# Fitting a helical minibinder to a PIN domain

A lone tryptophan sits in this binding site, a large aromatic ring on a mostly helical surface of hydrophobic, polar and charged side chains. It belongs to our target, a PIN domain-containing protein from Lactobacillaceae.

Target sequence: MNGYLVDTNIFIASNRNYRQEFFPVVWNFFSNDQEIFILDKVYKEMLQGKDELRDWAKCNKSKVVDSALAVKEYQDVLIYLVSSNKWEPAGYELWASDINKADPWLIACAKMKSLIIVTDEKNSGPNGKKSRQEPKIPFVADRLGVRTIGFWEFLKLKKFVAR

The binder has 86 residues, arranged as two helices and an acidic tail.

Starting design: MSEKEELYEEAFKHSRKIIKKPAEKRMKAVEDSGDPNAAEKKEEIKKEAKSQLKVFKKVFKQLIKELEEEEEDDDDFDDDDDDDDD

Predicted starting complex, target first:
């Protein structure tokens, strides 16, 4: 049985595009699916919005996973960033300087718990030259053996249909 | 002693080993190569490893500080003491 770790932007985009008042079937799916997990760092970001997404997150706190158990994997993500020679400090510090940055923790927790990350972030990254740009979750996850899928593929795997 | 504190300490020790071992191997290879610039190249390797280790020292300090804040329920004590001697 696979579990899915959903990034913040999936929830934010769903809250904007599938408002809970008009698309309760989407949010009932998010609430009732037992394979959906929420990283604690993502949960904290959802609480900042002060909107219906915050309320939904509070009602679904049981899905929250504690990132602290994956600290070794988190350090391995950061080791990859600093020692692979693919990023300048300007790039990798965008992940490494703040322990509350969710992106590396998503990969770490997914690695430790064998979860699949759900993200619509593009799979792009350094190509020969060191990058000054922020690392991307799919690029880094792939190199650490963590699978990522987009939101439409996730819905397809779950056989979700809004009726 | 907190279970999370032990995890954070073990992770930090692990990251130090992962950075130091390759640096040591590279320095030995430079020394063994007979390169007339070996001393300069070894120093450059040391500086790179030291810079990378600073990242993980900052991560460790942040993790410990966050853990201490979780343990300070009702006191607004913020400990910025200077005990980073090593």
């Amino acid at each position: 049985m696979n579990g899915y770790l959903v990034d913040t932007n999936i929830f934010i985009a769903s809250n904007r595009n599938y408002r809970q008042e008009f698309f309760p079937v989407v949010w009932n799916f998010f609430s009732n699916d037992q394979e959906i997990f929420i990283l604690d760092k993502v949960y904290k970001e959802m609480l900042q919005g002060k909107d219906e997404l915050r309320d939904w997150a509070k009602c679904n706190k049981s899905k929250v996973v504690d990132s602290a158990l994956a600290v070794k994997e988190y350090q391995d993500v950061l080791i990859y960033l600093v020692s692979s020679n693919k990023w300048e400090p300007a790039g990798y510090e965008l992940w490494a300087s703040d322990i509350n940055k969710a992106d590396p923790w998503l990969i770490a927790c997914a690695k430790m718990k064998s979860l699949i990350i759900v993200t619509d972030e593009k799979n792009s990254g350094p190509n020969g030259k060191k990058s000054r740009q922020e690392p991307k979750i799919p690029f880094v996850a792939d190199r650490l053996g963590v699978r990522t899928i987009g939101f439409w593929e996730f819905l397809k795997l779950k056989k979700f249909v809004a009726r | 002693m907190s279970e999370k504190e032990e995890l954070y300490e073990e992770a930090f020790k692990h990251s130090r080993k992962i950075i130091k071992k390759p640096a040591e191997k590279r320095m030995k290879a430079v020394e063994d190569s007979g390169d007339p610039n070996a001393a300069e190249k070894k120093e450059e390797i040391k500086k790179e490893a030291k810079s990378q280790l600073k990242v993980f020292k900052k991560v460790f300090k942040q993790l410990i500080k966050e853990l201490e804040e979780e343990e300070e329920d009702d006191d607004d004590f913020d400990d910025d003491d200077d005990d980073d001697d090593d």

All the structures and binding outcomes here are computed, and none has been measured. Each step makes one or more changes to the running best, initially the starting design, and is compared with it.

## Contacts along both helices

Step 1. Consider L7V + F12V + E66K. Does it raise, lower or preserve binding?

Prediction: it lowers binding sharply, and the starting design stays.

In that design, binder Leu7 rests against target Leu69, and binder Phe12 grazes target Gln75. On helix 2, binder Glu66 forms salt bridges with target Lys41 and Lys44. A lysine there would face like charges, a plausible cause of the loss, but the variant cannot be placed reliably and the valines may share the blame.

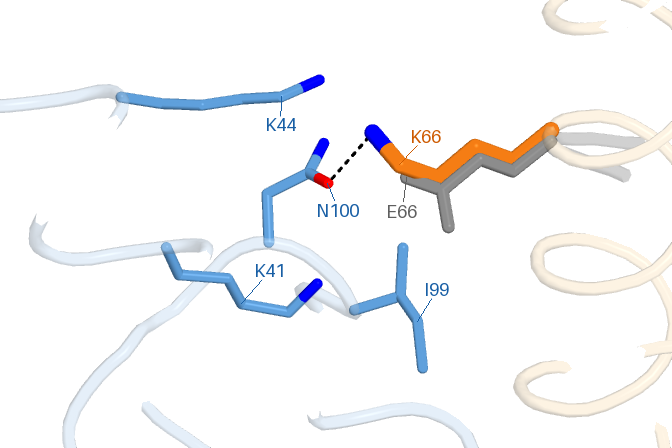
E66K near target Lys41, Lys44, Ile99 and Asn100, with the old side chain gray, the new one orange and target residues blue. Only one of the repeated predictions is pictured each time, with dashes for its possible hydrogen bonds; the text counts only contacts that most of the models share.

Step 2. Would K4R + A11W + Q62M compromise the binder's hold?

Prediction: unlikely; the hold probably stays about the same, and the changes are not kept.

Binder Arg4 loses the salt bridge that lysine makes with target Asp66. Binder Trp11 reaches further than alanine, adding contact with target Leu78 and hydrogen bonds to target Val71 and Gln75. Binder Met62 trades glutamine's hydrogen bonds to the backbone of target Ser97 and Ile99 for packing along that stretch. Gains and losses may cancel.

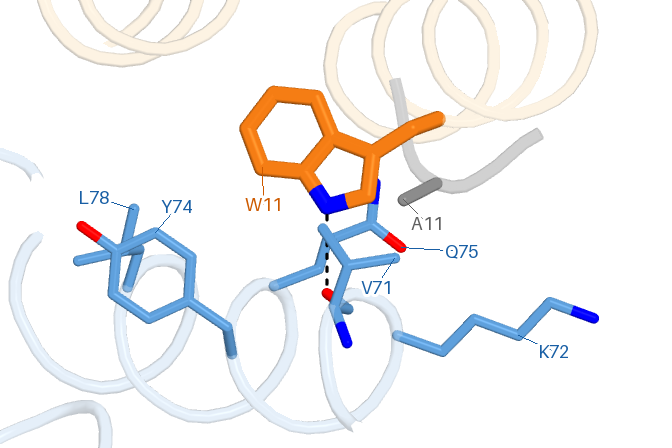
A11W with target Val71, Lys72, Tyr74, Gln75 and Leu78.

Step 3. Gain, loss or no change from A11N + I18L + Q62F?

Prediction: a large loss, so the set is dropped.

Beforehand, binder Ala11 lies against target Val71 and Gln75, and binder Ile18 against target Ile79. Asparagine suits a helix less well than alanine, and a rigid phenyl ring cannot supply the hydrogen bonds of binder Gln62. Either could matter, but there is no dependable complex to inspect.

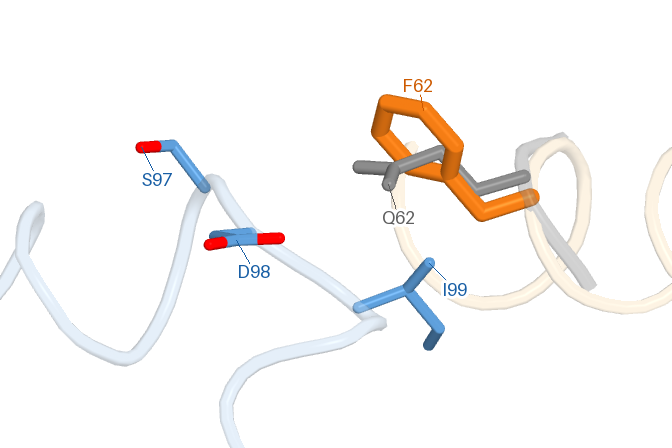
Q62F beside target Ser97, Asp98 and Ile99.

Step 4. Does I18F + F56V + E66H raise, lower or preserve binding?

Prediction: it lowers binding greatly, and none of it carries forward.

Binder Phe18 still meets target Ile79. Binder Val56 keeps target Ile79 and Val82 but no longer reaches Gln75 or Leu78, while binder His66 touches target Ile99 without glutamate's salt bridges. The whole binder also shifts, and its Lys4 parts from target Asp66 and Ala68. With so much moving, no single cause stands out.

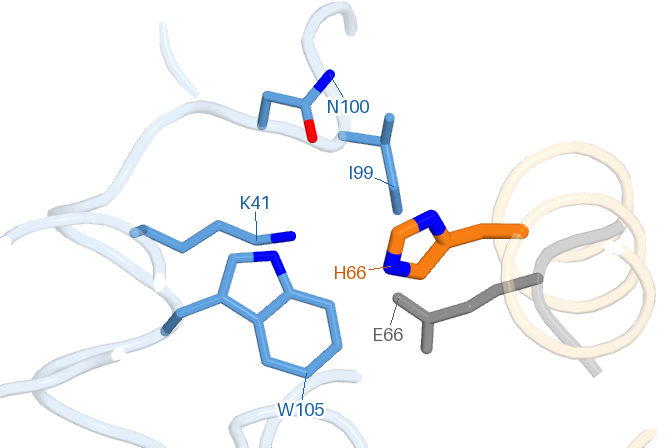
E66H with target Lys41, Ile99, Asn100 and Trp105, the old binder laid onto the new pose.

## Helix 1, with a detour to helix 2

Step 5. Would K4G loosen the binder's hold?

Prediction: yes, probably severely. Lysine stays.

Binder Lys4 pairs with target Asp66 and leans on target Ala68; with glycine, no convincing bound arrangement emerges. The salt bridge is unlikely to be the whole story, since the arginine variant in step 2 loses it at no net cost. Glycine may also fray the start of helix 1, whereas lysine and arginine both favor a helix.

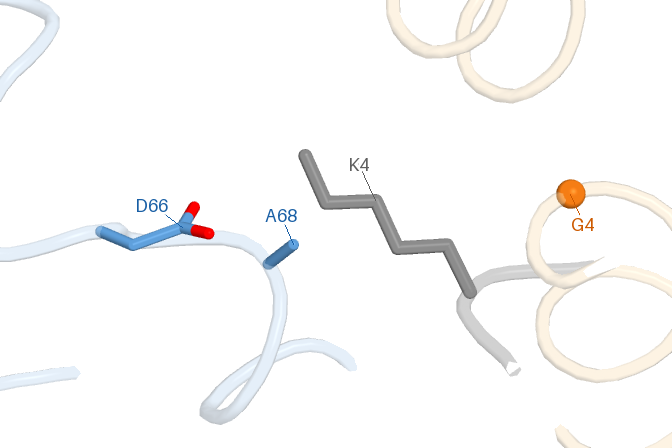
K4G near target Asp66 and Ala68, the variant laid onto the earlier design's pose.

Step 6. Gain, loss or no change from F12N + Q52I + Q62F?

Prediction: a large loss, leaving the starting design in place.

Binder Gln52 donates a hydrogen bond to the backbone of target Val82, which isoleucine's side chain cannot do. Binder Phe12 has little target contact but might support the binder's own fold. Q62F appears in a poor variant again, though never alone. The placement is too uncertain to separate these possibilities.

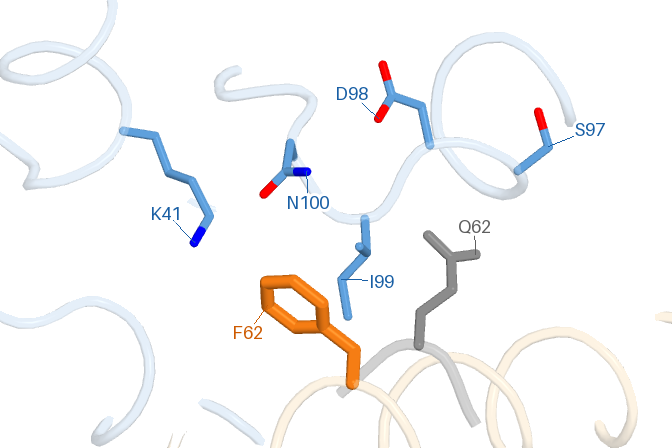
Q62F with target Lys41, Ser97, Asp98, Ile99 and Asn100.

Step 7. Consider H14F + S15A + K25E. Does binding rise, fall or hold?

Prediction: it falls steeply, and the changes are discarded.

Binder His14 hydrogen-bonds to target Asp76, and binder Ser15 to target Gln75. Both replacements remove the polar groups involved. Binder Lys25 has no lasting target contact, though reversing its charge could disturb the binder itself. Without a trustworthy structure of the variant, these remain guesses.

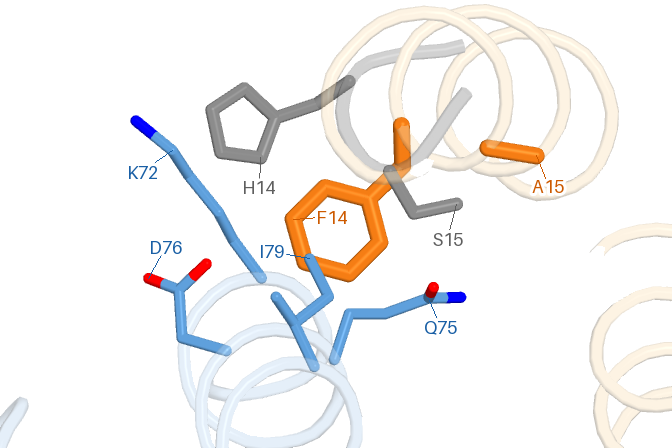
H14F + S15A near target Lys72, Gln75, Asp76 and Ile79, the variant laid onto the earlier design's pose.

Step 8. Would L7I + A11G + F12Y compromise the hold?

Prediction: yes, likely by a wide margin, so the running best is unchanged.

Binder residue 7 switches from target Leu69 to Val71. Binder Gly11 only skims target Val71 and Gln75, where alanine packs, and binder Tyr12 stays as peripheral as phenylalanine. These modest differences hardly explain so large a drop. Glycine and a beta-branched isoleucine one turn apart might weaken helix 1.

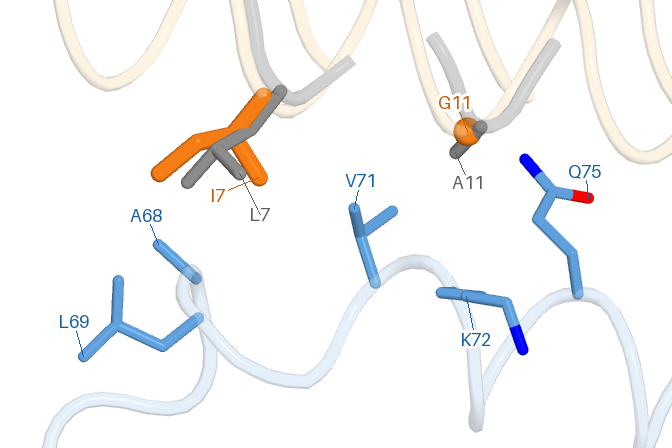
L7I + A11G with target Ala68, Leu69, Val71, Lys72 and Gln75.

Step 9. Gain, loss or no change from I18K?

Prediction: a gain, and this variant becomes the running best.

Binder Lys18 lies against target Ile79 as isoleucine does, so the contacts alone do not explain the improvement. Lysine's long hydrocarbon stem can cover a hydrophobic neighbor while its charged tip stays in water. That charge may also suit the nearby target Asp76, although no salt bridge appears at this step.

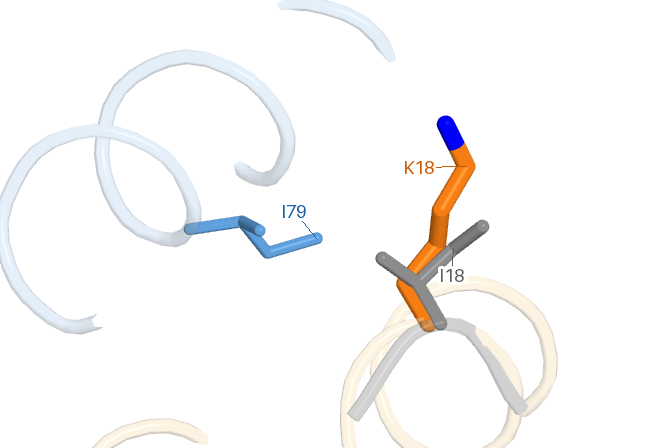
I18K beside target Ile79.

## The acidic tail and the helical face

Step 10. Does D82F raise, lower or preserve binding?

Prediction: it roughly preserves binding and is not adopted.

Binder residue 82 lies in the tail, where neither aspartate nor phenylalanine settles against the target. A hydrophobic ring presumably offers little without a partner. Elsewhere, binder Ser15 loses its hydrogen bond to target Gln75 at no evident cost.

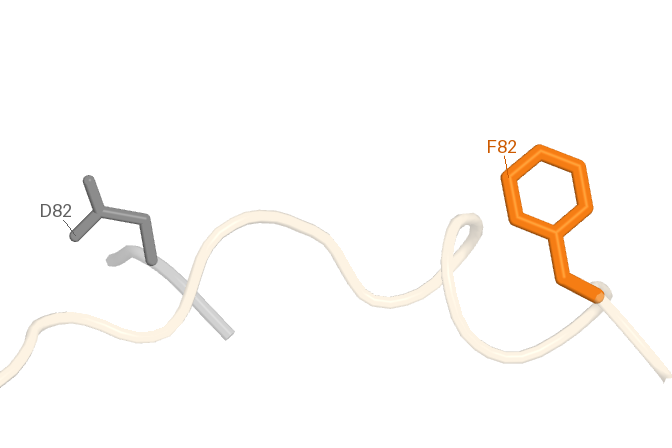
D82F, the old binder laid onto the new pose, with no target residue close enough to draw.

Step 11. Would Y8F + H14N + F56V weaken the hold?

Prediction: yes, it likely would. The I18K design remains the running best.

Binder Phe8 keeps tyrosine's contacts with target Ala68 and Val71. Binder Asn14, however, loses histidine's hydrogen bond to target Asp76 and most of its contact with target Lys72. Binder Val56 retains only target Ile79, and binder Gln52 and Gln62 give up hydrogen bonds to target Val82 and Ile99, respectively. The polar losses may contribute, but no change is isolated.

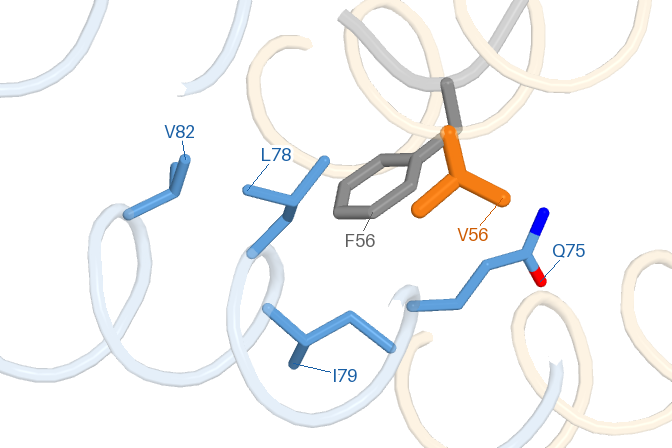
F56V with target Gln75, Leu78, Ile79 and Val82.

Step 12. Gain, loss or no change from Q62M alone?

Prediction: essentially no change, so glutamine stays.

Binder Met62 lies along target Ser97 and Ile99, and its flexible, nonpolar chain seems to compensate for glutamine's hydrogen bonds to their backbone. A turn away, binder Glu66 exchanges its salt bridge with target Lys41 for a hydrogen bond to target Asn100.

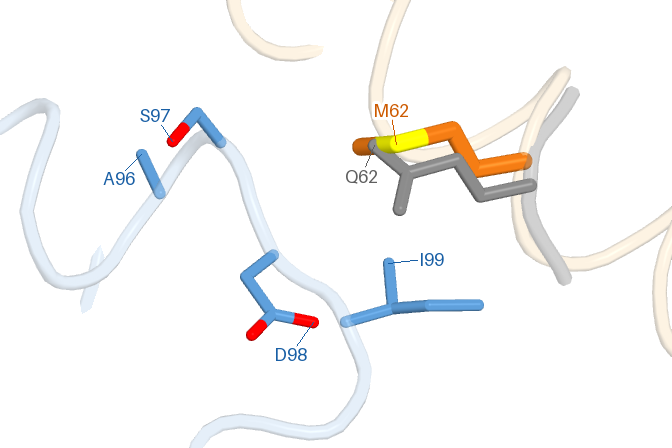
Q62M beside target Ala96, Ser97, Asp98 and Ile99.

Step 13. Consider A11G alone. Does binding rise, fall or hold?

Prediction: it holds about level, and the change is not kept.

Without its methyl group, binder residue 11 leaves target Val71 and just brushes target Gln75. That packing appears dispensable here, which suggests that the loss in step 8 involves the other changes or their combination. The comparison is imperfect because the binder now carries Lys18.

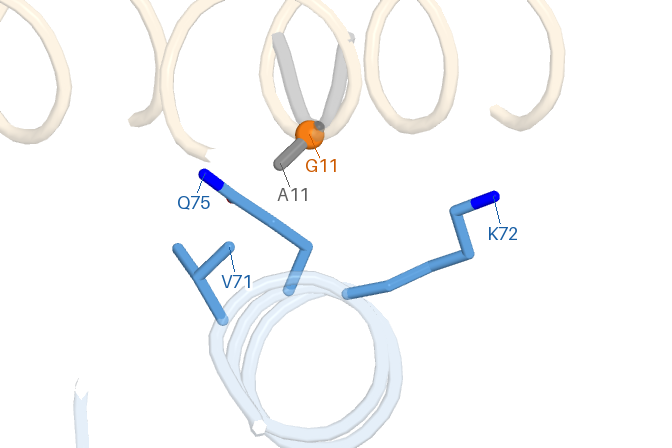
A11G with target Val71, Lys72 and Gln75.

Step 14. Would E48N + F56A + Q62M compromise the hold?

Prediction: unlikely; the hold probably tightens. All three changes join I18K in the running best.

Where binder Glu48 scarcely reaches target Asn85, Asn48 hydrogen-bonds to it and to the backbone of target Val82. An amide can donate hydrogen bonds, which a carboxylate cannot. Binder Ala56 gives up the ring's packing against target Gln75, Leu78, Ile79 and Val82, while its backbone bonds to Gln75. Binder Met62 sits as in step 12.

Binder Ile19 and Gln52 now meet target Ile79, which binder Lys18 leaves, so removing the ring may let the helices settle differently. Because Q62M alone is neutral, the other two changes are likelier contributors, but neither is tested separately.

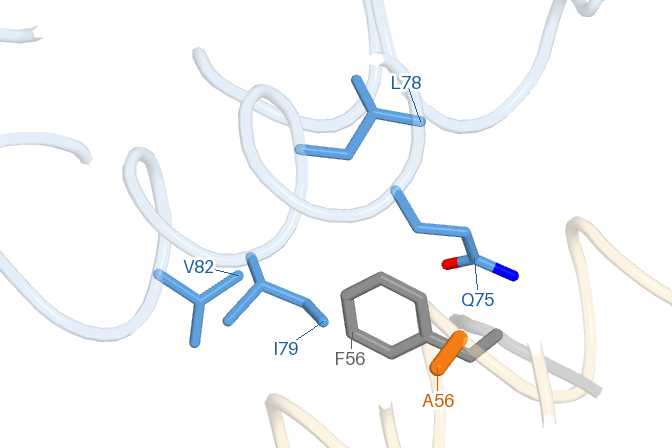
F56A with target Gln75, Leu78, Ile79 and Val82.

Step 15. Gain, loss or no change from Q52F + D81E + D84T?

Prediction: a large loss, and the running best stands.

Binder Phe52 keeps target Val82 and Ser83 but loses Ile79. Nearby, binder Asn48 loses its hydrogen bonds and binder Val55 leaves target Tyr92, perhaps because the ring displaces helix 2. In the tail, binder Thr84 cannot keep aspartate's salt bridge with target Arg54, while binder residue 81 has no stable partner either way. Helix, tail or both could be responsible.

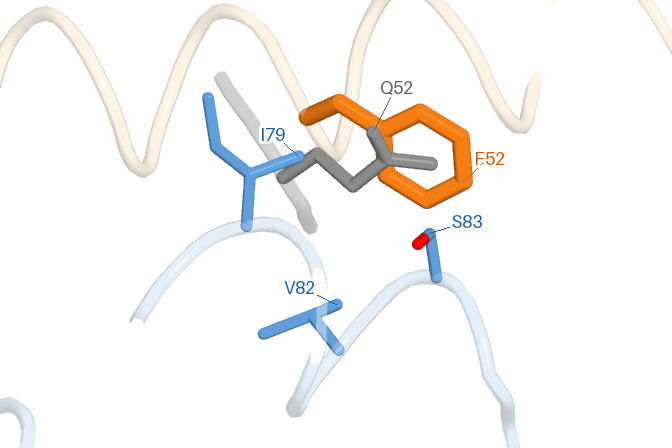
Q52F beside target Ile79, Val82 and Ser83.

## The whole interface

The best design overall comes from step 14 and carries I18K + E48N + F56A + Q62M. It is predicted to bind far better than the starting design, with a confidently modelled interface.

Final design: MSEKEELYEEAFKHSRKKIKKPAEKRMKAVEDSGDPNAAEKKEEIKKNAKSQLKVAKKVFKMLIKELEEEEEDDDDFDDDDDDDDD

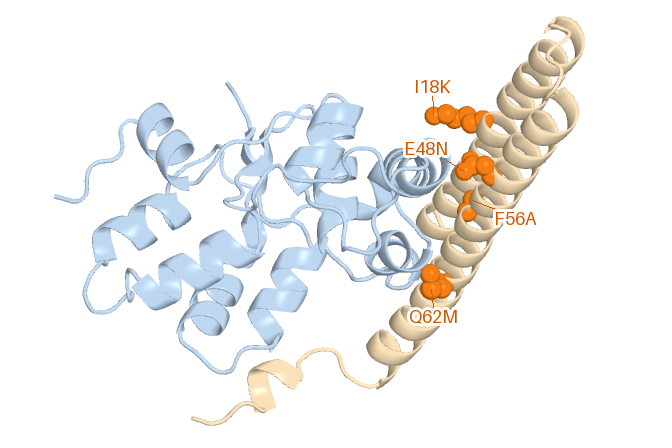
The final complex, target pale blue and binder pale orange, with side chains that differ from the start as orange spheres.

On binder helix 1, the predictions favor a helix-forming residue at position 4 and lysine over isoleucine at 18, the two preferences backed by single changes. In the final model, binder Lys18 forms a salt bridge with target Asp76. Binder Leu7, Tyr8 and Ile19 supply hydrophobic cover for target Leu69, Val71 and Ile79, while binder His14 rests on target Lys72.

On helix 2, they favor amides at 48 and 52 near target Val82, together with alanine at 56. Hydrophobic binder Val55, Val59 and Leu63 meet target Tyr92, Leu78 and Trp105, respectively. Binder position 62 accepts glutamine or methionine beside target Ile99, and the best design keeps acidic residues at 66 and 84, facing target Asn100 and Arg54.

The clearest thing to avoid is glycine at binder position 4. More tentatively, since these changes only come in groups, the predictions disfavor phenylalanine at 52 or 62, valine at 56, and replacing binder Leu7, Phe12, His14 or Glu66.